# Swaps in an antibody against a Nitrosomonas response regulator

The starting design is an antibody Fv set against the DNA-binding response regulator of the CusS two-component system from Nitrosomonas, possibly just one domain of it. All structures and binding effects here are computed, not measured.

Target: MNILIIEDNQDIASSIYDYLKTFGYTIDAARDGTTGLRLAVTNNYDAIILDLSLPDMDGVDLCRTLRQEAQKVMPVLMLTVRNSLENKLEGFNAGADDYLTKPFALQELAARVKALTKPL

Starting design: VH: EVQLVQSGGGLVKPGGSLRLSCAASGITFSDSDMSWVRQAPGKGLEWVSVIFSDGTTYYADSVKGRFTISRDNSKNTLYLQMNSLRAEDTAVYYCARNLPGLGDSVPLEYWGQGTLVTVSS VL: DIQMTQSPSSLSASVGDRVTITCRASQSIYIFLNWYQQKPGKAPKLLIYARDKLHSGVPSRFSGSGSETEFTLTISSLHPDDFATYYCQQDLNLDSVTFGQGTKVEIK

Predicted starting complex, target first:
Amino acid sequence: MNILIIEDNQDIASSIYDYLKTFGYTIDAARDGTTGLRLAVTNNYDAIILDLSLPDMDGVDLCRTLRQEAQKVMPVLMLTVRNSLENKLEGFNAGADDYLTKPFALQELAARVKALTKPL
Amino acid sequence: EVQLVQSGGGLVKPGGSLRLSCAASGITFSDSDMSWVRQAPGKGLEWVSVIFSDGTTYYADSVKGRFTISRDNSKNTLYLQMNSLRAEDTAVYYCARNLPGLGDSVPLEYWGQGTLVTVSS
Amino acid sequence: DIQMTQSPSSLSASVGDRVTITCRASQSIYIFLNWYQQKPGKAPKLLIYARDKLHSGVPSRFSGSGSETEFTLTISSLHPDDFATYYCQQDLNLDSVTFGQGTKVEIK
């Protein structure tokens, strides 16, 4: 299972990486939206963990590009401090599959990734 | 003020070698991604090579195996070693700094003045 | 390699005209499209990066747009300073970065 983490905070990215690696995932990481988008459109990932607060673009716009322009269908879990109904609807309208507010427990993140990547 | 000052061009015979230099000031060179772009007389732009701050390099197919991009962070200097030169390598060569903050991206923000390389018998 | 084809190759325009330059990619390049201006005897100047983002210090009369394989640089009202050659560049594939062949904008 190949997971892409798009997160500019090195401490958060490292924590997610280290924790998910214990589950046998293969993990790539990007520290900005441009690198994350390039990886996502040039490779095949089973899920993307996408922080909405990126230094170079809004993560919602990245997700919209993945869905509408790149026709990518893999699950996207959004990470954000944005928790209003309006912000959540914006994320889901852009094509997100799940939403996790910061701060979060790594156990909850892993459970959501497992649920998103589980075959039926 | 950002300056990229180029040197090392000139006339060289086919099969010869030349090293281009690009001295940077006004930037944090060790954190910069850097590129070479060439323009044959009366022609368009052709990307040549990029070196990222982590040392990763890429080359255009037309120069791969003959050209080597390198950097010396202690001298704030970018280099292009050109070997086995051909007439088709005749161009003005520009060094450039990639736009920062976009990861592994190649928009070219600051450009040197250009250095003419002429390959002719 | 991703081929970038610009149209038109050249155009003549008057000050105040709206100018549109098209760049077509041989495959989808998403946001990985940049635009440059070059005047004779000078180095190129970055105008637009990431398809539609205006580089610092570039006048707001310049704008970029596009999707999939077709991209457009627009100058809303041409100034005397805008007579130049314009190049698009894709950077989706870092091992095969390519430029379009250029579009020359001349005074009518």
């Amino acid at each position: 299972m190949n997971i892409l983490i798009i997160e500019d905070n090195q401490d958060i990215a490292s924590s997610i990486y280290d924790y998910l690696k214990t589950f046998g995932y293969t993990i790539d990481a990007a520290r900005d939206g441009t690198t994350g988008l390039r990886l996502a459109v040039t490779n095949n990932y089973d899920a993307i963990i996408l922080d909405l607060s990126l230094p170079d673009m809004d993560g919602v716009d990245l997700c919209r590009t993945l869905r509408q322009e790149a026709q990518k269908v893999m699950p996207v879990l959004m990470l954000t401090v944005r928790n209003s109904l309006e912000n959540k609807l914006e994320g889901f309208n852009a094509g997100a599959d799940d939403y996790l507010t910061k701060p979060f427990a790594l156990q909850e993140l892993a459970a959501r990734v497992k649920a998103l990547t589980k075959p039926l | 003020e950002v300056q990229l000052v180029q040197s090392g061009g000139g006339l060289v015979k086919p099969g010869g070698s030349l090293r281009l230099s690009c001295a940077a000031s006004g930037i944090t060179f060790s954190d910069s991604d850097m590129s070479w772009v060439r323009q044959a007389p009366g022609k368009g732009l052709e990307w040549v090579s990029v070196i990222f701050s982590d040392g990763t390099t890429y080359y255009a197919d037309s120069v791969k195996g003959r050209f080597t991009i390198s950097r010396d962070n202690s001298k704030n200097t970018l280099y292009l070693q050109m070997n086995s030169l051909r007439a088709e390598d005749t161009a003005v060569y520009y060094c450039a700094r990639n736009l920062p903050g976009l990861g592994d991206s190649v928009p070219l923000e600051y450009w040197g003045q250009g250095t003419l390389v002429t390959v002719s018998s | 390699d991703i081929q970038m084809t610009q149209s038109p190759s050249s155009l003549s325009a008057s000050v105040g005209d709206r100018v549109t330059i098209t760049c077509r990619a041989s495959q989808s390049i998403y946001i990985f499209l940049n635009w440059y201006q070059q005047k004779p005897g000078k180095a190129p100047k970055l105008l637009i990066y990431a398809r539609d983002k205006l580089h610092s210090g570039v006048p707001s009369r310049f704008s970029g747009s596009g999707s999939e394989t077709e991209f457009t640089l627009t100058i809303s009202s041409l100034h005397p300073d805008d007579f130049a050659t314009y190049y698009c560049q894709q950077d989706l594939n870092l091992d095969s970065v390519t430029f379009g062949q250029g579009t020359k904008v001349e005074i009518k």

Numbering runs sequentially along each chain, and antibody residues are marked heavy or light.

The light chain makes most of the contacts. In CDR-L1, light Tyr30, Ile31 and Phe32 cover a helical patch that includes target Thr34, Leu37, Arg38, Val41, Glu69 and Ala70. Light Arg51 forms a salt bridge with target Glu69, while light Asp91, Leu92 and Leu94 gather around target Arg38. Heavy Gly103 and Asp104 add backbone hydrogen bonds to target Asp32, Thr35 and Arg38.

Each mutant is built on and compared with the reference, the best design so far.

## Heavy L102Y + light D91E

What happens with an aromatic ring in CDR-H3 and a longer acid in CDR-L3?

Result: The mutant scores above the starting design and becomes the reference. Heavy Leu102 only grazes target Asp32 and Thr35, whereas Tyr102 packs against target Thr34 and makes a backbone hydrogen bond with it. Light Glu91 keeps the backbone hydrogen bond to target Arg38 and adds a salt bridge. Either swap could account for the gain, which comes despite heavy Asp104 now lying near the like charge of target Asp32.

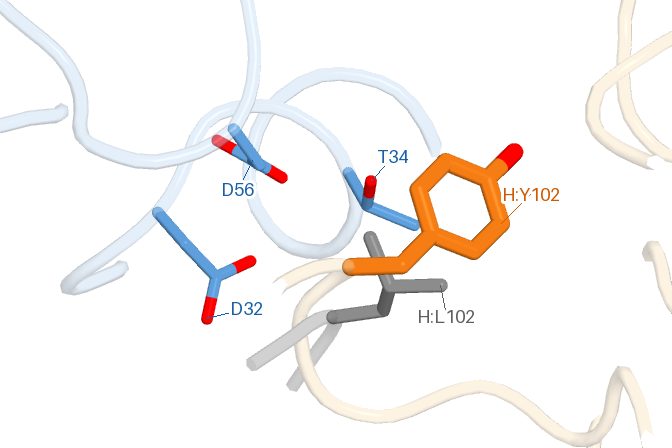
Heavy L102Y near target Asp32, Thr34 and Asp56, with the old side chain gray, the new one orange and target residues blue. Throughout, dashed lines are the polar contacts of just the one model drawn; only those that persist from model to model count as bonds in the text.

## Light Y30T

How does a small polar side chain fare in place of this CDR-L1 ring?

Result: The swap is computed to be favorable and is carried forward. Light Thr30 keeps the tyrosine's contacts with target Val41, Glu69 and Ala70 and adds Thr65. Light Ser28 gains a hydrogen bond to the backbone of target Glu69, light Glu68 packs against that residue, and light Phe32 picks up target Thr34. Threonine may let the loop settle closer. Heavy Tyr102 loses its hydrogen bond, but heavy Asp104 escapes the nearby like charge.

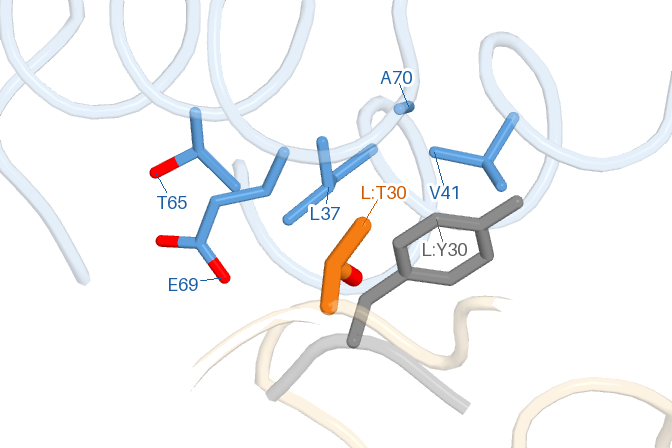
Light Y30T among target Leu37, Val41, Thr65, Glu69 and Ala70.

## Light F32I + light E91Y

What follows when one light-chain position gives up a ring and another acquires one?

Result: This mutant scores far below the reference. In the reference, light Phe32 lies against target Thr34, Leu37 and Arg38, and light Glu91 pairs with that arginine. The mutant has no reliable pose to inspect. Losing the flat ring, losing the charge or crowding the arginine could each be responsible.

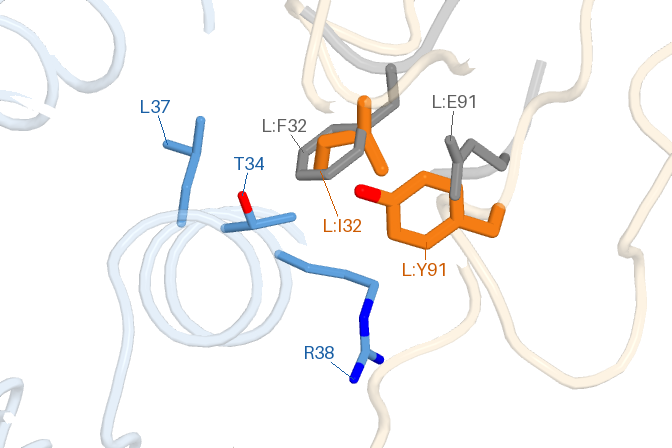
Light F32I + light E91Y near target Thr34, Leu37 and Arg38.

## Heavy Y102L + light D52K

What if leucine returns to CDR-H3 while a charge is reversed in CDR-L2?

Result: The mutant scores about level with the reference, which stays. Heavy Tyr102 packs against target Thr34, while Leu102 only brushes Asp32 and Thr34. Light position 52 has no lasting target contact as either aspartate or lysine. The tyrosine's packing seems worth little here, unless the lysine offsets its loss.

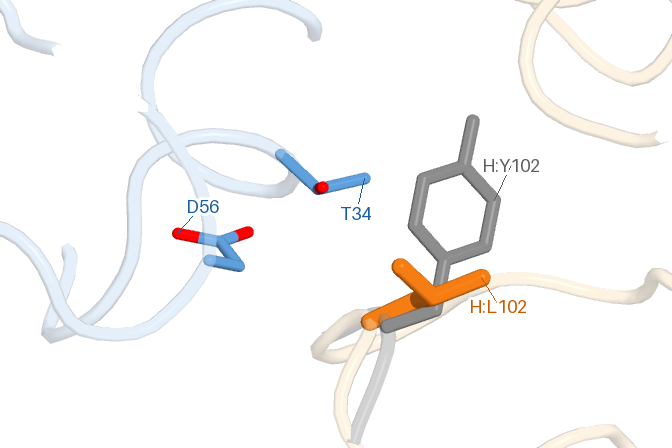
Heavy Y102L beside target Thr34 and Asp56.

## Light D52K

What does the charge reversal do alone?

Result: It is computed to be about neutral and is not kept. Neither side chain engages the target steadily, which probably explains the indifference. This also suggests that the lysine masks no real cost of heavy Y102L in the previous mutant.

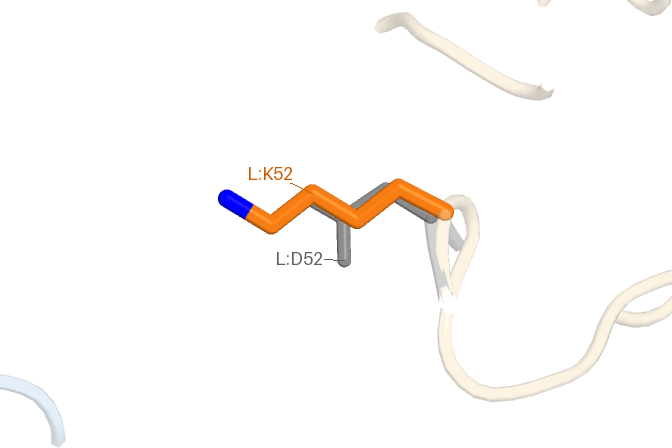
Light D52K, with no target residue close enough to draw.

## Heavy V106L + light D52K + light E91D

How does that lysine fare alongside a larger CDR-H3 side chain and a shorter CDR-L3 acid?

Result: The combination scores above the reference, and all three swaps are carried forward. Heavy Leu106 just reaches target Arg38, where valine had no steady contact. Light Asp91 gives up the salt bridge to that arginine but keeps the backbone hydrogen bond, and light Lys52 remains unengaged. Heavy Tyr102 shifts from target Thr34 onto Arg31, Asp32 and Pro55. That repacking may help, but no single swap can be credited. The salt bridge is evidently dispensable in this setting.

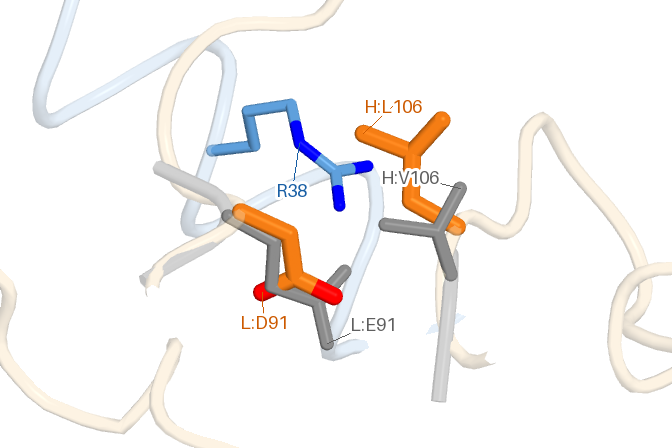
Light E91D and heavy V106L around target Arg38.

## Light F32W

How does a larger aromatic ring suit this CDR-L1 position?

Result: The swap is computed to be strongly unfavorable. Light Phe32 fits against target Thr34, Leu37 and Arg38, but with tryptophan no dependable pose emerges. As this is the only change, the site appears to need phenylalanine's particular size and shape, and aromatic character alone is not enough.

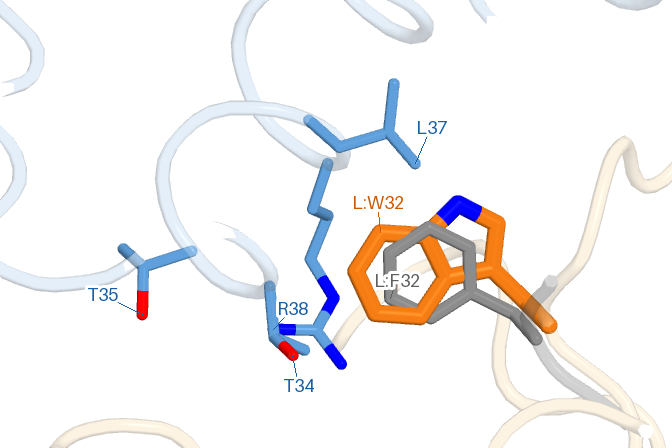
Light F32W overlaid on the reference pose, with target Thr34, Thr35, Leu37 and Arg38.

## Heavy Y102N + light L92F

What comes of a small amide in CDR-H3 and a ring in CDR-L3?

Result: The pair scores far below the reference. Heavy Tyr102 normally covers target Arg31, Asp32 and Pro55. Light Leu92 packs against target Val41 and Thr42 and makes a backbone hydrogen bond with Arg38. The mutant cannot be placed with confidence. Asparagine offers less packing surface and phenylalanine may crowd the helix, but their effects cannot be separated.

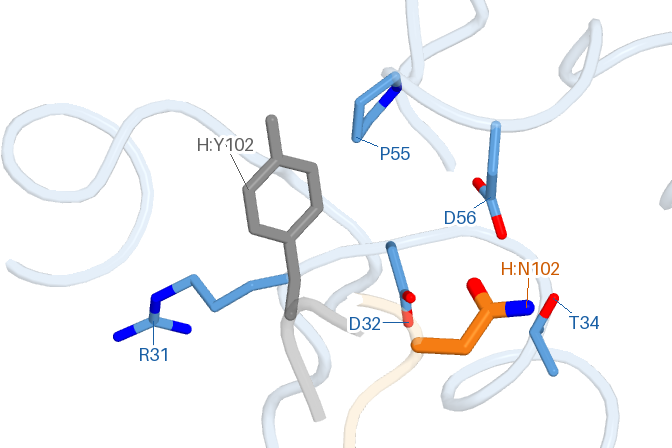
Heavy Y102N overlaid on the reference pose, near target Arg31, Asp32, Thr34 and Pro55.

## Light T30G + light L94Q

What is the effect of glycine in CDR-L1 with glutamine in CDR-L3?

Result: Together they are computed to be highly unfavorable. Light Thr30 rests on target Thr65, Glu69 and Ala70, and light Leu94 on target Arg38, whereas the mutant's placement is uncertain. Glycine removes a side chain and may loosen the loop, while glutamine makes a nonpolar contact polar. Either could do the damage.

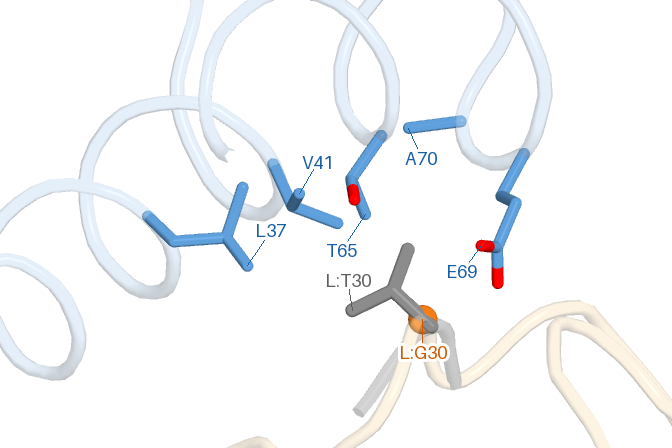
Light T30G overlaid on the reference pose, with target Val41, Thr65, Glu69 and Ala70.

## Heavy Y102S + light N93W

What happens when a CDR-H3 side chain shrinks and a CDR-L3 side chain grows?

Result: The mutant scores far below the reference and has no trustworthy pose. Serine is probably too small to reproduce heavy Tyr102's packing on target Arg31, Asp32 and Pro55. Light Asn93 only skims target Thr42, yet a bulky tryptophan there could disturb its neighbors in the loop. The blame remains unassigned.

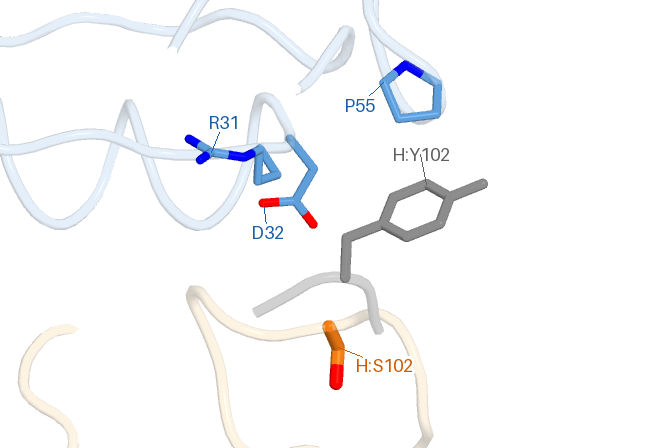
Heavy Y102S overlaid on the reference pose, beside target Arg31, Asp32 and Pro55.

## Light L92Y

How does tyrosine compare with leucine in CDR-L3?

Result: This lone swap is computed to be very unfavorable. Light Leu92 sits on target Val41 and Thr42 with a backbone hydrogen bond to Arg38, while tyrosine yields no convincing arrangement. The earlier mutant carrying light Phe92 fares similarly, so a ring probably fits poorly against this stretch of helix.

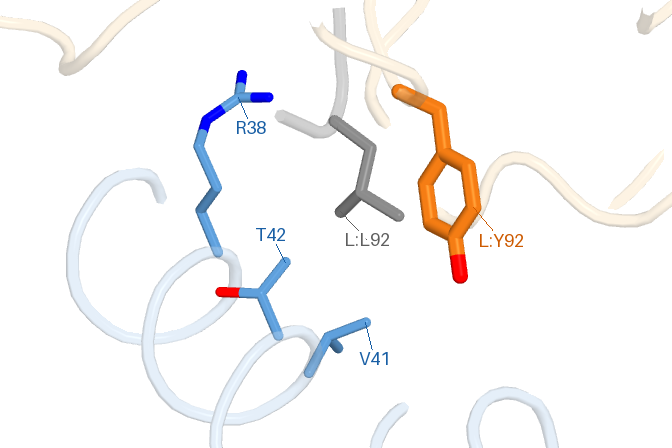
Light L92Y near target Arg38, Val41 and Thr42.

## Heavy Y102R + light I31L + light R51K

What does a positive charge in CDR-H3 do alongside two conservative light-chain swaps?

Result: The mutant scores below the reference. Heavy Arg102 still packs against target Asp32 and Pro55 and gains a salt bridge to Asp8, but it brings a like charge close to target Arg31, where tyrosine simply packs. Light Leu31 keeps the contact with target Leu37, light Lys51 keeps the salt bridge to Glu69, and light Glu68 gains a hydrogen bond to target Gln71. Repulsion between the arginines is a plausible cause, though the light-chain swaps may contribute.

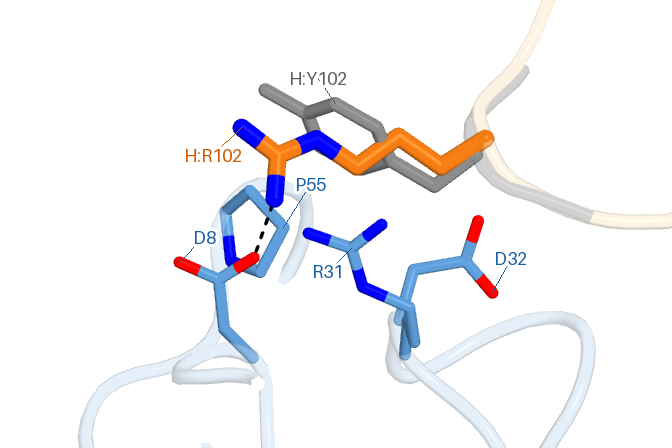
Heavy Y102R among target Asp8, Arg31, Asp32 and Pro55.

## Heavy D104E

Does the length of this CDR-H3 acid matter?

Result: The mutant scores about the same as the reference and is not adopted. Heavy Asp104 and Glu104 make the same backbone hydrogen bond with target Arg38. A main-chain contact would be expected to care little about an extra side-chain methylene.

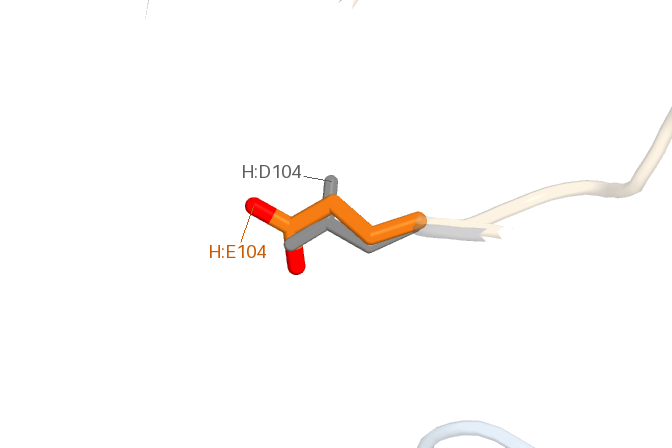
Heavy D104E, with no target residue near enough to be shown.

## Heavy D104T + light F32Q + light D91E

How does the design respond to changes in three loops at once?

Result: The set is computed to be strongly unfavorable, and its pose is unresolved. In the reference, heavy Asp104 and light Asp91 make backbone hydrogen bonds with target Arg38, while light Phe32 packs against Thr34, Leu37 and Arg38. Earlier references accommodate light Glu91, so suspicion falls on the other swaps. Every replacement of light Phe32 has accompanied a steep drop, although heavy D104T is untested alone.

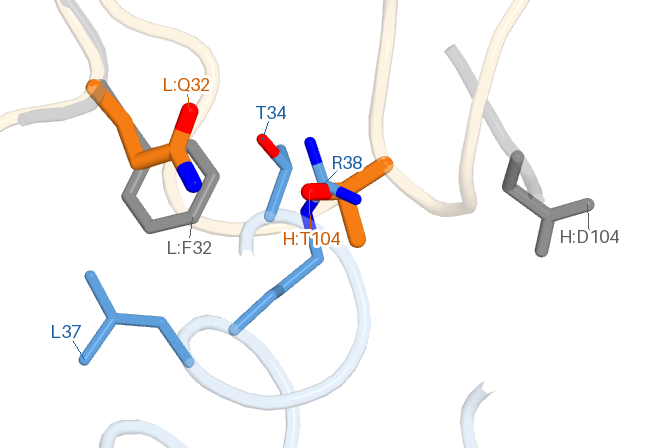
Light F32Q and heavy D104T overlaid on the reference pose, with target Thr34, Leu37 and Arg38.

## Light T30L

What does a larger, nonpolar side chain do at this CDR-L1 position?

Result: The mutant scores far below the reference. Light Leu30 keeps target Glu69 and Ala70 and reaches Leu37 and Val41, but leaves Thr65. Light Ser28 and Glu68 lose their hydrogen bonds with target Glu69, and light Ser67 loses its packing there. Leucine seems to disrupt this network. The bulkier tyrosine holds a pose in the starting design, so size alone is an incomplete explanation.

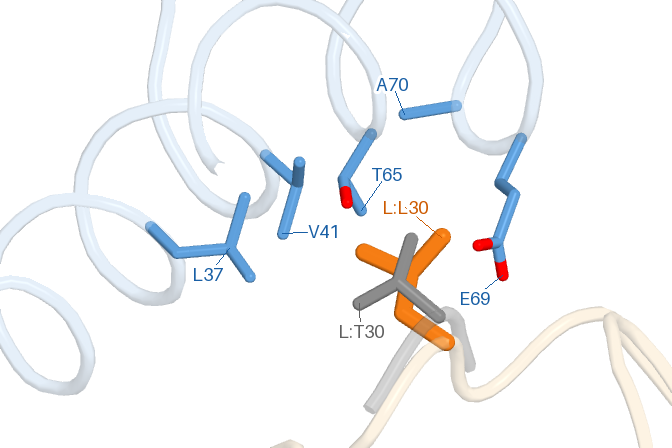
Light T30L among target Leu37, Val41, Thr65, Glu69 and Ala70.

## Light K53H

How does histidine compare with lysine in CDR-L2?

Result: The swap is computed to be unfavorable. Light Lys53 donates a hydrogen bond to the backbone of target Asp56, whereas histidine makes no steady contact. The shorter, stiffer side chain probably cannot span the gap.

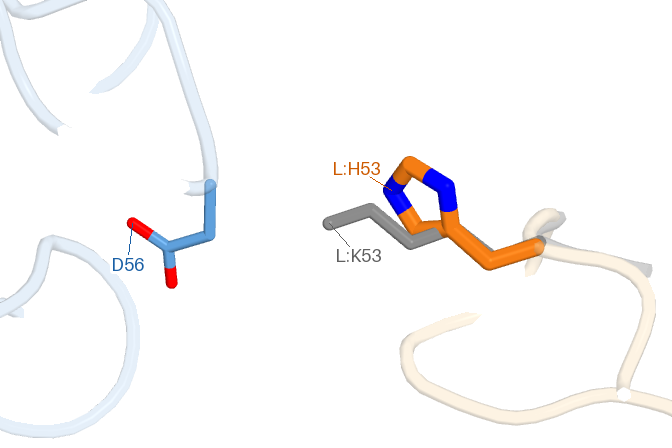
Light K53H beside target Asp56.

## The final design

The best design overall is the reference established by heavy V106L + light D52K + light E91D. It scores far above the start, with a confidently predicted interface. Its net changes are heavy L102Y + heavy V106L + light Y30T + light D52K.

Final design: VH: EVQLVQSGGGLVKPGGSLRLSCAASGITFSDSDMSWVRQAPGKGLEWVSVIFSDGTTYYADSVKGRFTISRDNSKNTLYLQMNSLRAEDTAVYYCARNLPGYGDSLPLEYWGQGTLVTVSS VL: DIQMTQSPSSLSASVGDRVTITCRASQSITIFLNWYQQKPGKAPKLLIYARKKLHSGVPSRFSGSGSETEFTLTISSLHPDDFATYYCQQDLNLDSVTFGQGTKVEIK

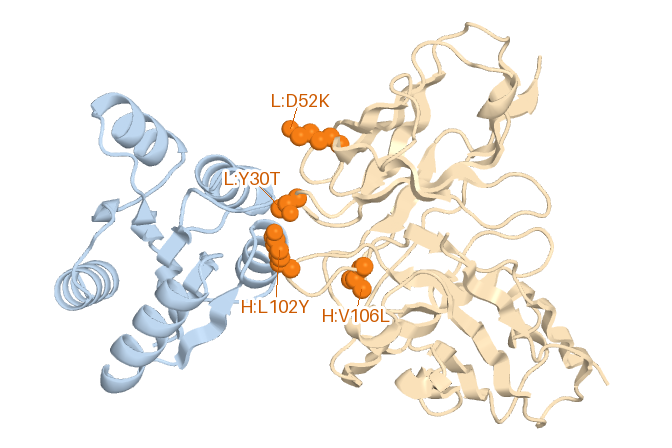
The whole final complex, with the target pale blue, the antibody pale orange and side chains that differ from the start as orange spheres.

## What this target wants from a binder

The predictions favor close-fitting light-chain side chains on the helical patch: Phe32 against target Thr34, Leu37 and Arg38, and Leu92 against Val41 and Thr42, flanked by Ile31 and Leu94. At light position 30 they favor threonine, which accompanies a network linking light Ser28, Ser67 and Glu68 to target Glu69.

The modelled interface also uses a positive side chain at light 51 for target Glu69 and a long donor, light Lys53, for the Asp56 backbone. Heavy Asp104 and light Asp91 and Leu92 hold target Arg38 through backbone hydrogen bonds, without needing a salt bridge. Heavy Tyr102 covers target Arg31, Asp32 and Pro55, though leucine does about as well in an earlier reference. Either charge is tolerated at light 52, and either acid at heavy 104.

The predictions argue against replacing light Phe32, and against a ring at light 92, leucine at light 30 or histidine at light 53. Small polar or positive residues at heavy 102, glycine at light 30, tyrosine at light 91, tryptophan at light 93, glutamine at light 94 and threonine at heavy 104 are also suspect, but only on evidence from combined swaps.